Client: The target is UniProt Q9LMT1: MLEKESDLTAMEKPNNKHAADSFSSEDLVSPVKKAKKSEEVSGGGEAVAAVGNREAEEDKPSFVSEEKKEFLVEADVAEDKGARHTMEDVWVVLPDASLDFPGTLRCAHFAIYDGHGGRLAAEFAKKHLHLNVLSAGLPRELLDVKVAKKAILEGFRKTDELLLQKSVSGGWQDGATAVCVWILDQKVFVANIGDAKAVLARSSTTNELGNHTEAGNPLKAIVLTREHKAIYPQERSRIQKSGGVISSNGRLQGRLEVSRAFGDRHFKKFGVSATPDIHAFELTERENFMILGCDGLWEVFGPSDAVGFVQKLLKEGLHVSTVSRRLVKEAVKERRCKDNCTAIVIVFKRV

The starting nanobody is: QVQLVESGGGLVQAGGSLRLSCAASGSIFSSYAMGWYRQAPGKQRELVAAIYSGGSTRYGDFVKGRFTISRGNAKNTVYLQMNSLSVEDTAVYYCAAEYTVEDSETGIYFTEDYWGQGTQVTVSS

Computed backbone of the complex, before any changes:
């Protein structure tokens, strides 16, 4: 559901698309209004394609799923320490993420883990989360959205459980936020804990209202993730019921700003959770690309601004590797991002 | 609906100063950025200044250190302090903001750009 053109060649033009998080909860308007998201209940129909192709073949065992593979997925990452001396961001780019779990469904996985208090929790998540999701039954043959969401949820739970055990034995105080994507065939699953974001760039529908339908128009930025901060109403309620204290600076026990993360062992008893928000949507001709970014990126790029920046470069014919590098370079060199900056650009390319 | 209300424009002599303000109201989820654009007759809108939620700022090249954008203590308010004004600064100045809103029917978040009605700044020579 996309409404507004963003005019990113006009960063001088209206609507500055630069967003950062310090004012996002200023008026404390809760995003949890209506309970449901109708988008995720949509199913894909690969069985229909199989039935339609039976009548005129000499049967070759090499069934080619042209109907099922209408998109190529091309992705790359870029990172920069910014002004920090250390890099606590960790990433995963797996366009083929099957590992030892073969199957007929395409499986791709992308993630950014933003470490705090060290990179140990982020490194652990990089090593274990996707494997734990696969082991929990991420579908590999027949897509089932409910089973996929269940596997992702269990993967997060198991990863945090194991990380907390390792943290006890190793004396780790580290934590990490996460923004994760799985692509199964034509369905995209986005899961997050903390304040990293996923943004989808989507074409406007043909305008039923008579505006914003020109070819070559700006893509709409859709923020697919909700931040989890201690001051957020739902998060605050859980923390306070667990005996946590949110100080005047908005931090749990005066220390932790995020309300969901892997690790952070000493804060788990105060309601810090590794339970993700999970959203799913179907890839159509309207979804052009996604940007995953740590909070450093989004401090100097609004979602619409980032989408327009990337769109311009893709229209110039640049490869996704160059696009991701230029996005991070712009954030750090021109916009003076001080924090670690990591971005993954994921392009959905029609064939 | 988010509404942006500008104030502080008017007539000023060259070399003078003005302070513009913009307040946002309405049902909003979060803001990513607020800022100012300007448009002189026959020209395209151009960025004057932006401030991000983290406090970082950007300025159009023509500003050359003369203008300062800041957030107010309360809420969704931004200010533009404009010093050393010249005739070339004569334009309509628009407040703009990028907010995340929730579609009440789908529960999906999306980003909208919002504009004020504009306030006239006229610099006399």

Consultant: All structures here, and all verdicts on whether binding strengthens, weakens or holds, are computed rather than measured.

Client: Numbering sequentially along the nanobody, what does F29Y/Y52W/E98D/E102F/F110Q do?

Consultant: It ranks as poorly as the start, which remains the incumbent. These substitutions span all three CDR loops, but neither design has a reliable placement on the target, so there are no contacts to interpret.

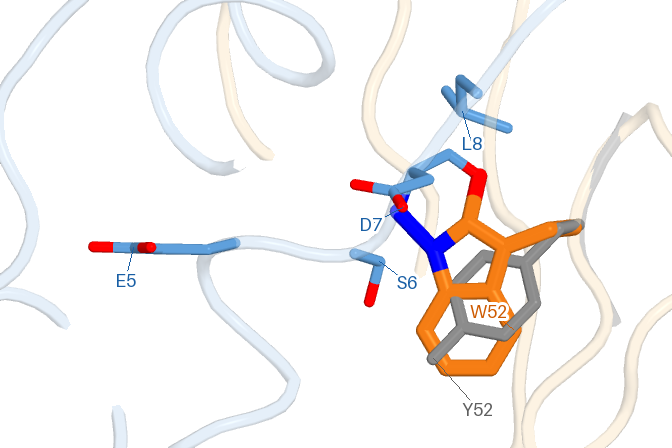
Y52W near target E5, S6, D7 and L8, with the old binder overlaid on the new pose, the old side chain gray, the new orange and target residues blue. Only one of the repeated predictions is pictured each time, with dashes for its possible hydrogen bonds; the text goes by what most predictions agree on, which may be fewer bonds.

Client: What about Y109W/F110Y in CDR3?

Consultant: The ranking stays just as low. With a larger ring system and an added hydroxyl, the binding mode is still uncertain.

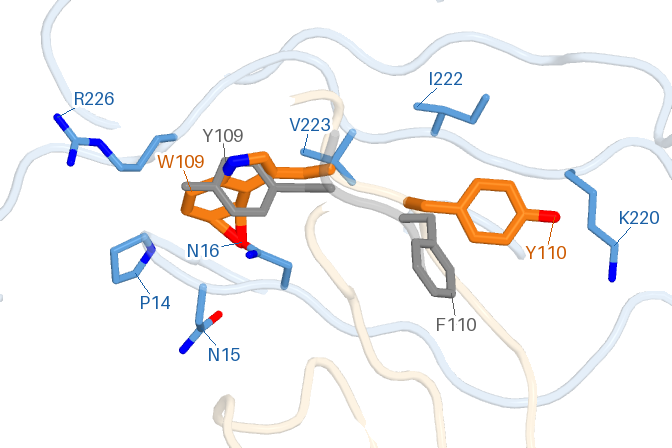
Y109W/F110Y with target K220, I222, V223 and R226.

Client: And S31D/F110Y/E112Y?

Consultant: There is no predicted gain. CDR1 acquires an acid and CDR3 loses one, without producing a trustworthy pose.

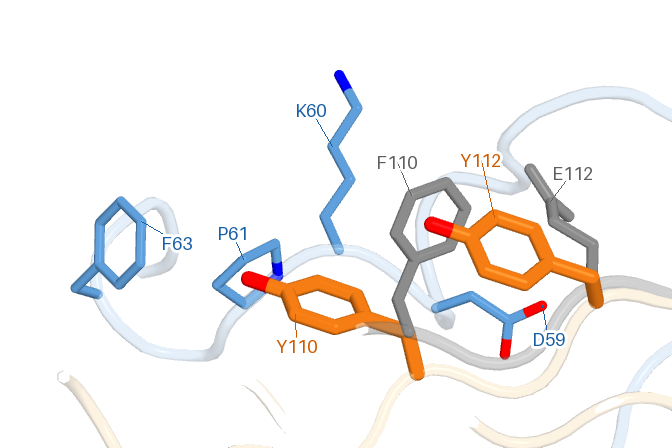
F110Y/E112Y near target D59, K60, P61 and F63, with the old binder overlaid.

Client: How does T100Q/F110Y/E112Y fare?

Consultant: No better than the start. This variant lengthens a polar CDR3 side chain alongside the tyrosines, and its placement is also unresolved.

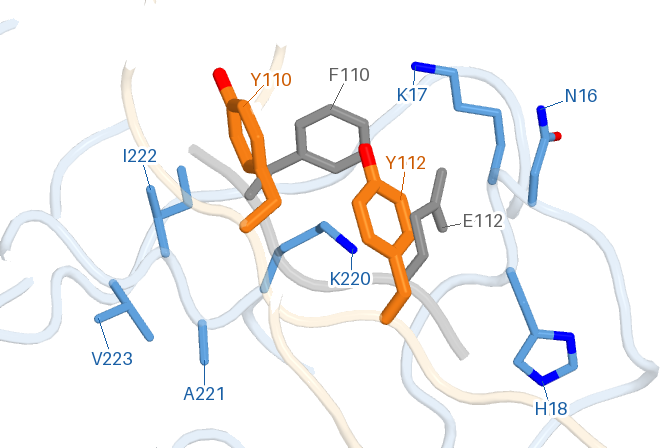
F110Y/E112Y with target N16 to H18 and K220 to V223.

Client: What happens with A50Y/F110Y?

Consultant: It ranks equally poorly, so the start stays. Extra aromatic bulk in CDR2 yields no dependable interface.

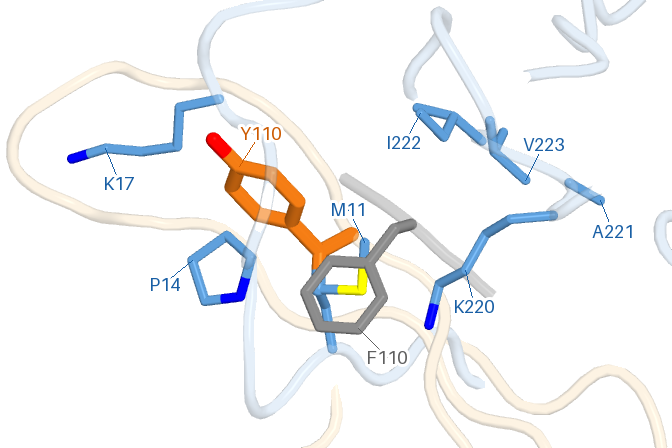
F110Y beside target K220, A221, I222 and V223.

Client: And S31R/G54K/I108F/F110Y/D113Y?

Consultant: That is a large predicted gain, and it becomes the incumbent. Where no contacts could be trusted before, CDR3 now rests F108 against target I222 and L224, Y110 against K220 and I222, and Y113 against S304. Aromatic rings plausibly suit the aliphatic surface there, including the lysine's hydrocarbon stem.

In CDR2, K54 forms a salt bridge with target D295 and lies against E299, though the like charge of K229 is close. In CDR1, R31 only grazes target E3. No single substitution can take the credit, and F110Y also appears in variants that show no gain.

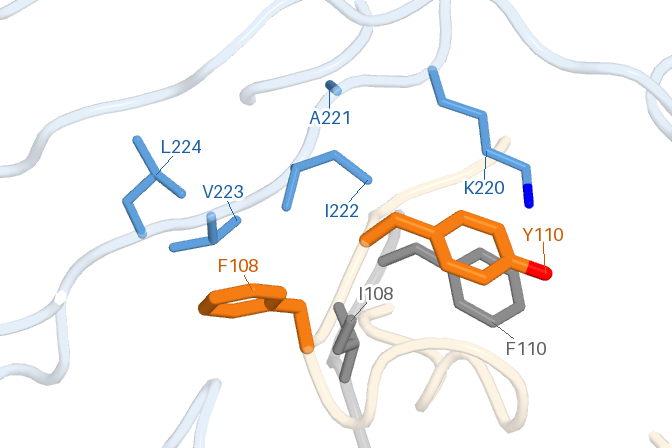
I108F/F110Y with target K220 to L224, the old binder overlaid on the new pose.

Client: From there, what does R31S/Y99V/T100E/V101T/T106I do?

Consultant: It ranks higher and is carried forward, with a shifted pose. Binder T100 has no persistent partner, whereas E100 pairs with target R226, a plausible source of the gain. Position 106 trades target F23 for I222. Restoring S31 gives up the faint touch on target E3, and positions 99 and 101 have no stable contact before or after. Their separate contributions are unknown.

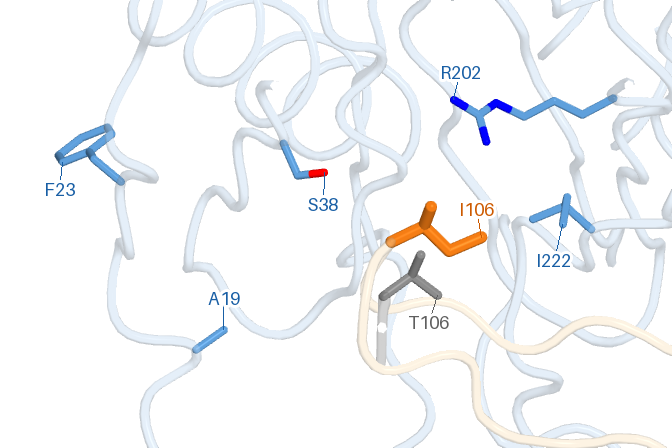
T106I with target A19, F23, S38, R202 and I222.

Client: What about Y52L/I106F?

Consultant: Probably a predicted loss, so the incumbent stays. In CDR2, Y52 covers target E299, V300 and F301, while the smaller leucine reaches only V300. Position 106 moves from target I222 to R202.

The pose shifts too. New contacts form, such as binder Y32 with target V223, but the backbone hydrogen bonds from binder Y109 to target V223 and from T111 to target S304 disappear. Those losses may outweigh the additions, though either substitution could be responsible.

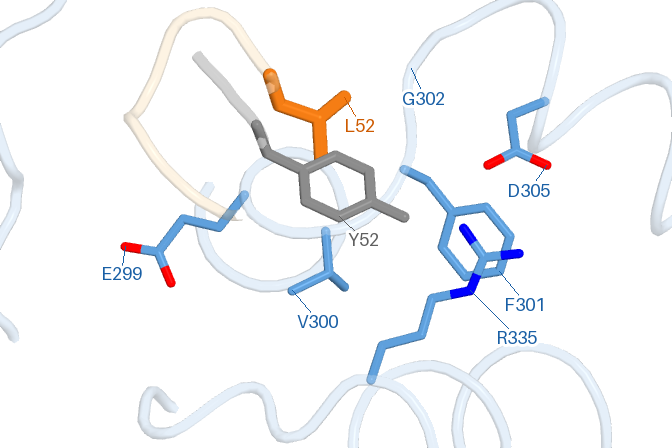
Y52L with target E299 to G302, D305 and R335.

Client: And S104E/I106R?

Consultant: It ranks about level and is not kept. Binder position 104 has no lasting contact either way. R106 gives up isoleucine's packing against target I222 and approaches the like-charged R202, while binder F108 leaves target H279 as the pose shifts. That sounds unfavorable, so the contacts do not explain the tie.

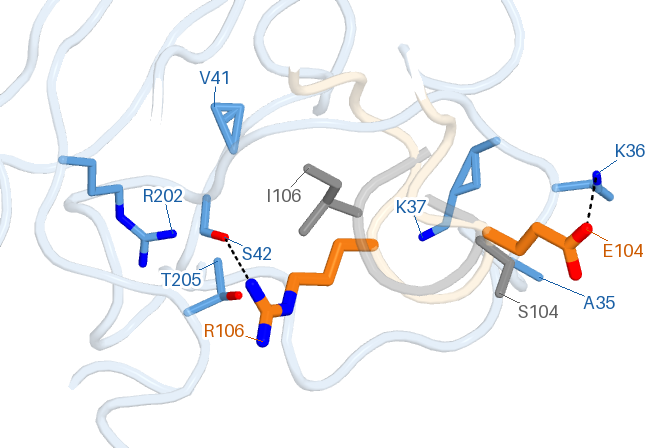
S104E/I106R near target A35 to K37, R202 and T205, with the old binder overlaid.

Client: How about S104E/I106Y/Y109H?

Consultant: Predicted binding is essentially unchanged, and the incumbent holds. Binder E104 and Y106 have no regular partners, so position 106 loses target I222. Y109 hydrogen-bonds to the target's V223 backbone and leans on R226, whereas H109 merely brushes I222 and V223.

In the shifted pose, binder T111 loses hydrogen bonds to target S304. New contacts may compensate, including a hydrogen bond from binder Y110 to target R202.

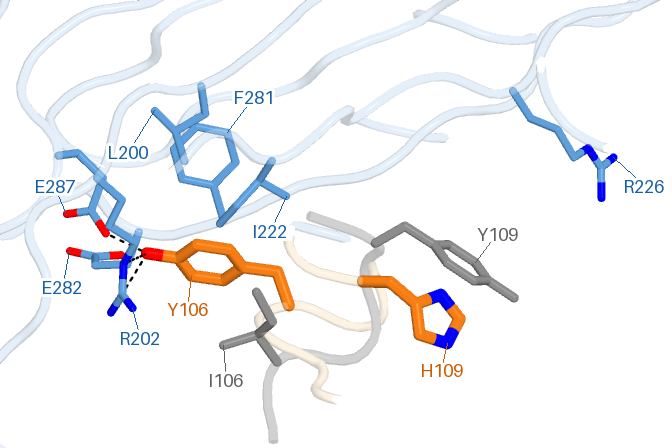
I106Y/Y109H with target residues including R202, I222 and R226.

Client: What does S104E/I106T give?

Consultant: It is strongly favored by the calculation and becomes the incumbent. Binder E104, like the serine, holds no steady contact, and the restored T106 exchanges packing against target I222 for light touches on N16, R202 and I222.

These contacts hardly explain so large a gain, but the pose is different. Only position 106 separates this variant from S104E/I106R, which suggests that a small polar residue there lets the loop sit better, at least alongside E104.

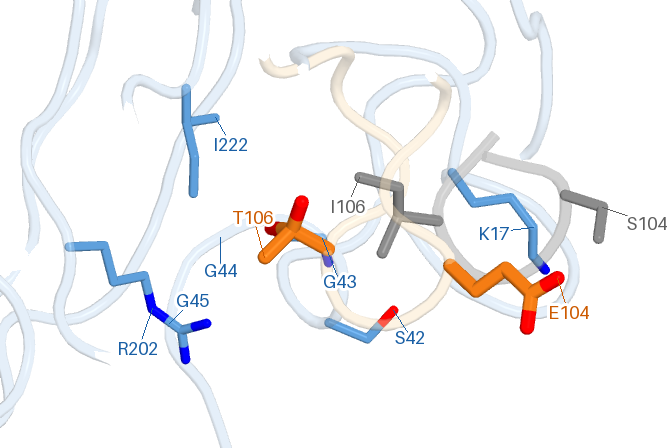
S104E/I106T near target K17, S42 to G45, R202 and I222, with the old binder overlaid.

Client: And Y109W alone?

Consultant: The calculation is indifferent, so tyrosine stays. Although the pose differs, both residues make the backbone hydrogen bond to target V223, which needs no particular side-chain atoms. Tryptophan adds packing against target V223 and R226 without evident benefit.

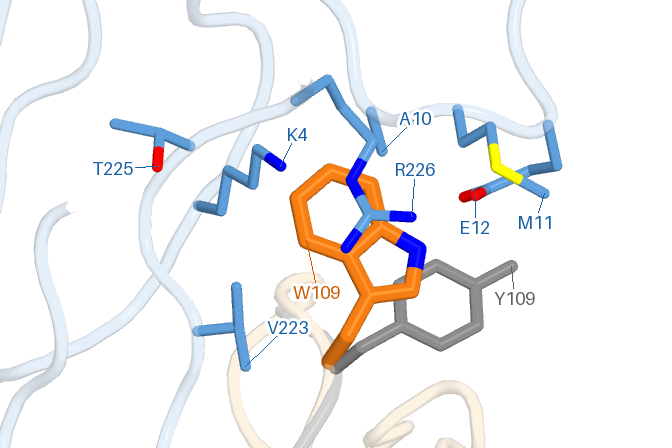
Y109W with target V223, T225 and R226.

Client: What about I28T/T101V/E104D?

Consultant: It probably ranks lower and is set aside. None of these CDR1 and CDR3 positions consistently touches the target before or after. The pose differs, perhaps through altered loop shape, but direct contacts offer no explanation.

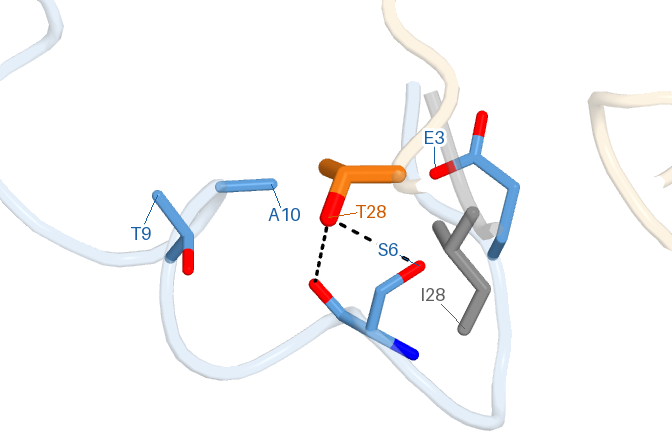
I28T with target E3, S6, T9 and A10.

Client: And T106Q?

Consultant: It is predicted to destabilize the complex, so threonine stays. The longer glutamine leaves target N16, R202 and I222 and only skims M1 and L2. As the pose shifts, binder Y109 gains contact with target R226, but binder D103 and E105 lose their salt bridges to K220 and R202, respectively. Binder S56 also loses its hydrogen bond to the target's E299 backbone. A lightly engaged residue can apparently matter by positioning its neighbors.

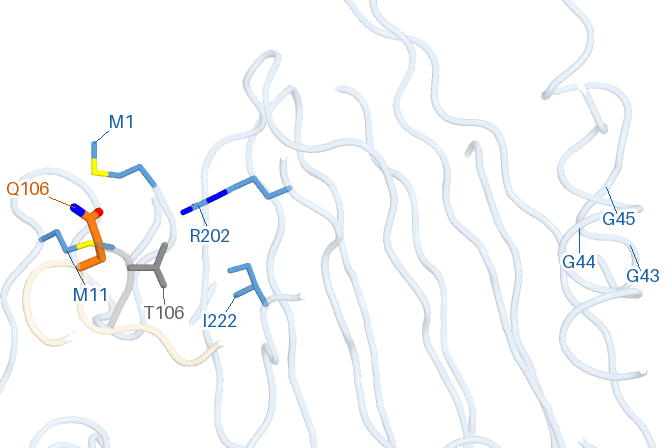
T106Q with target M1, M11, G43 to G45, R202 and I222.

Client: Which design ranks highest overall?

Consultant: The one carrying G54K/Y99V/T100E/V101T/S104E/I108F/F110Y/D113Y, which ranks far above the start and has a confidently predicted interface. Its sequence is: QVQLVESGGGLVQAGGSLRLSCAASGSIFSSYAMGWYRQAPGKQRELVAAIYSKGSTRYGDFVKGRFTISRGNAKNTVYLQMNSLSVEDTAVYYCAAEVETEDEETGFYYTEYYWGQGTQVTVSS

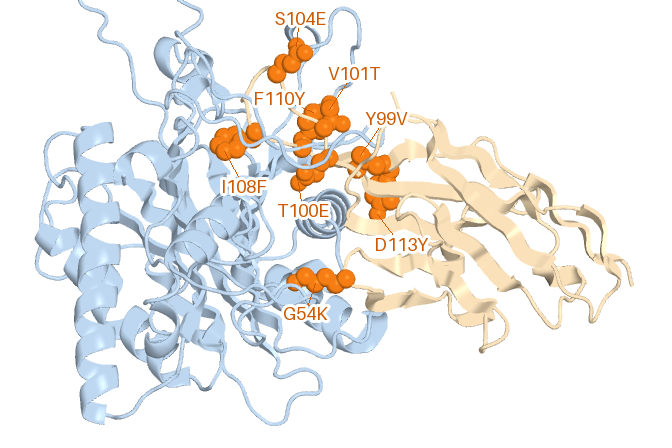
The final complex, with the target pale blue, the binder pale orange and side chains that differ from the start as orange spheres.

Client: What does this target want from a binder?

Consultant: The predictions favor a CDR3 that pairs with a target strand, through backbone hydrogen bonds from binder Y109 and T111 to V223 and A221. Aromatics at binder 108 and 110 cover the patch around target I222. Acids at binder 100, 103 and 105 meet the target's basic residues: R226, K220, and R202 with R286, respectively. Binder E98 and T111 supply hydrogen bonds to target S304, with the rings of Y32 and Y113 packed nearby.

In CDR2, they favor tyrosine at 52 across target E299 to F301, lysine at 54 bridging to target D195 and D295, and serine at 56 bonding to the target backbone.

They argue for keeping threonine at binder 106 over glutamine or arginine, and more tentatively against Y52L/I106F and I28T/T101V/E104D. Extra bulk at 109 brings no predicted advantage, and new packing seems a poor trade when salt bridges are lost.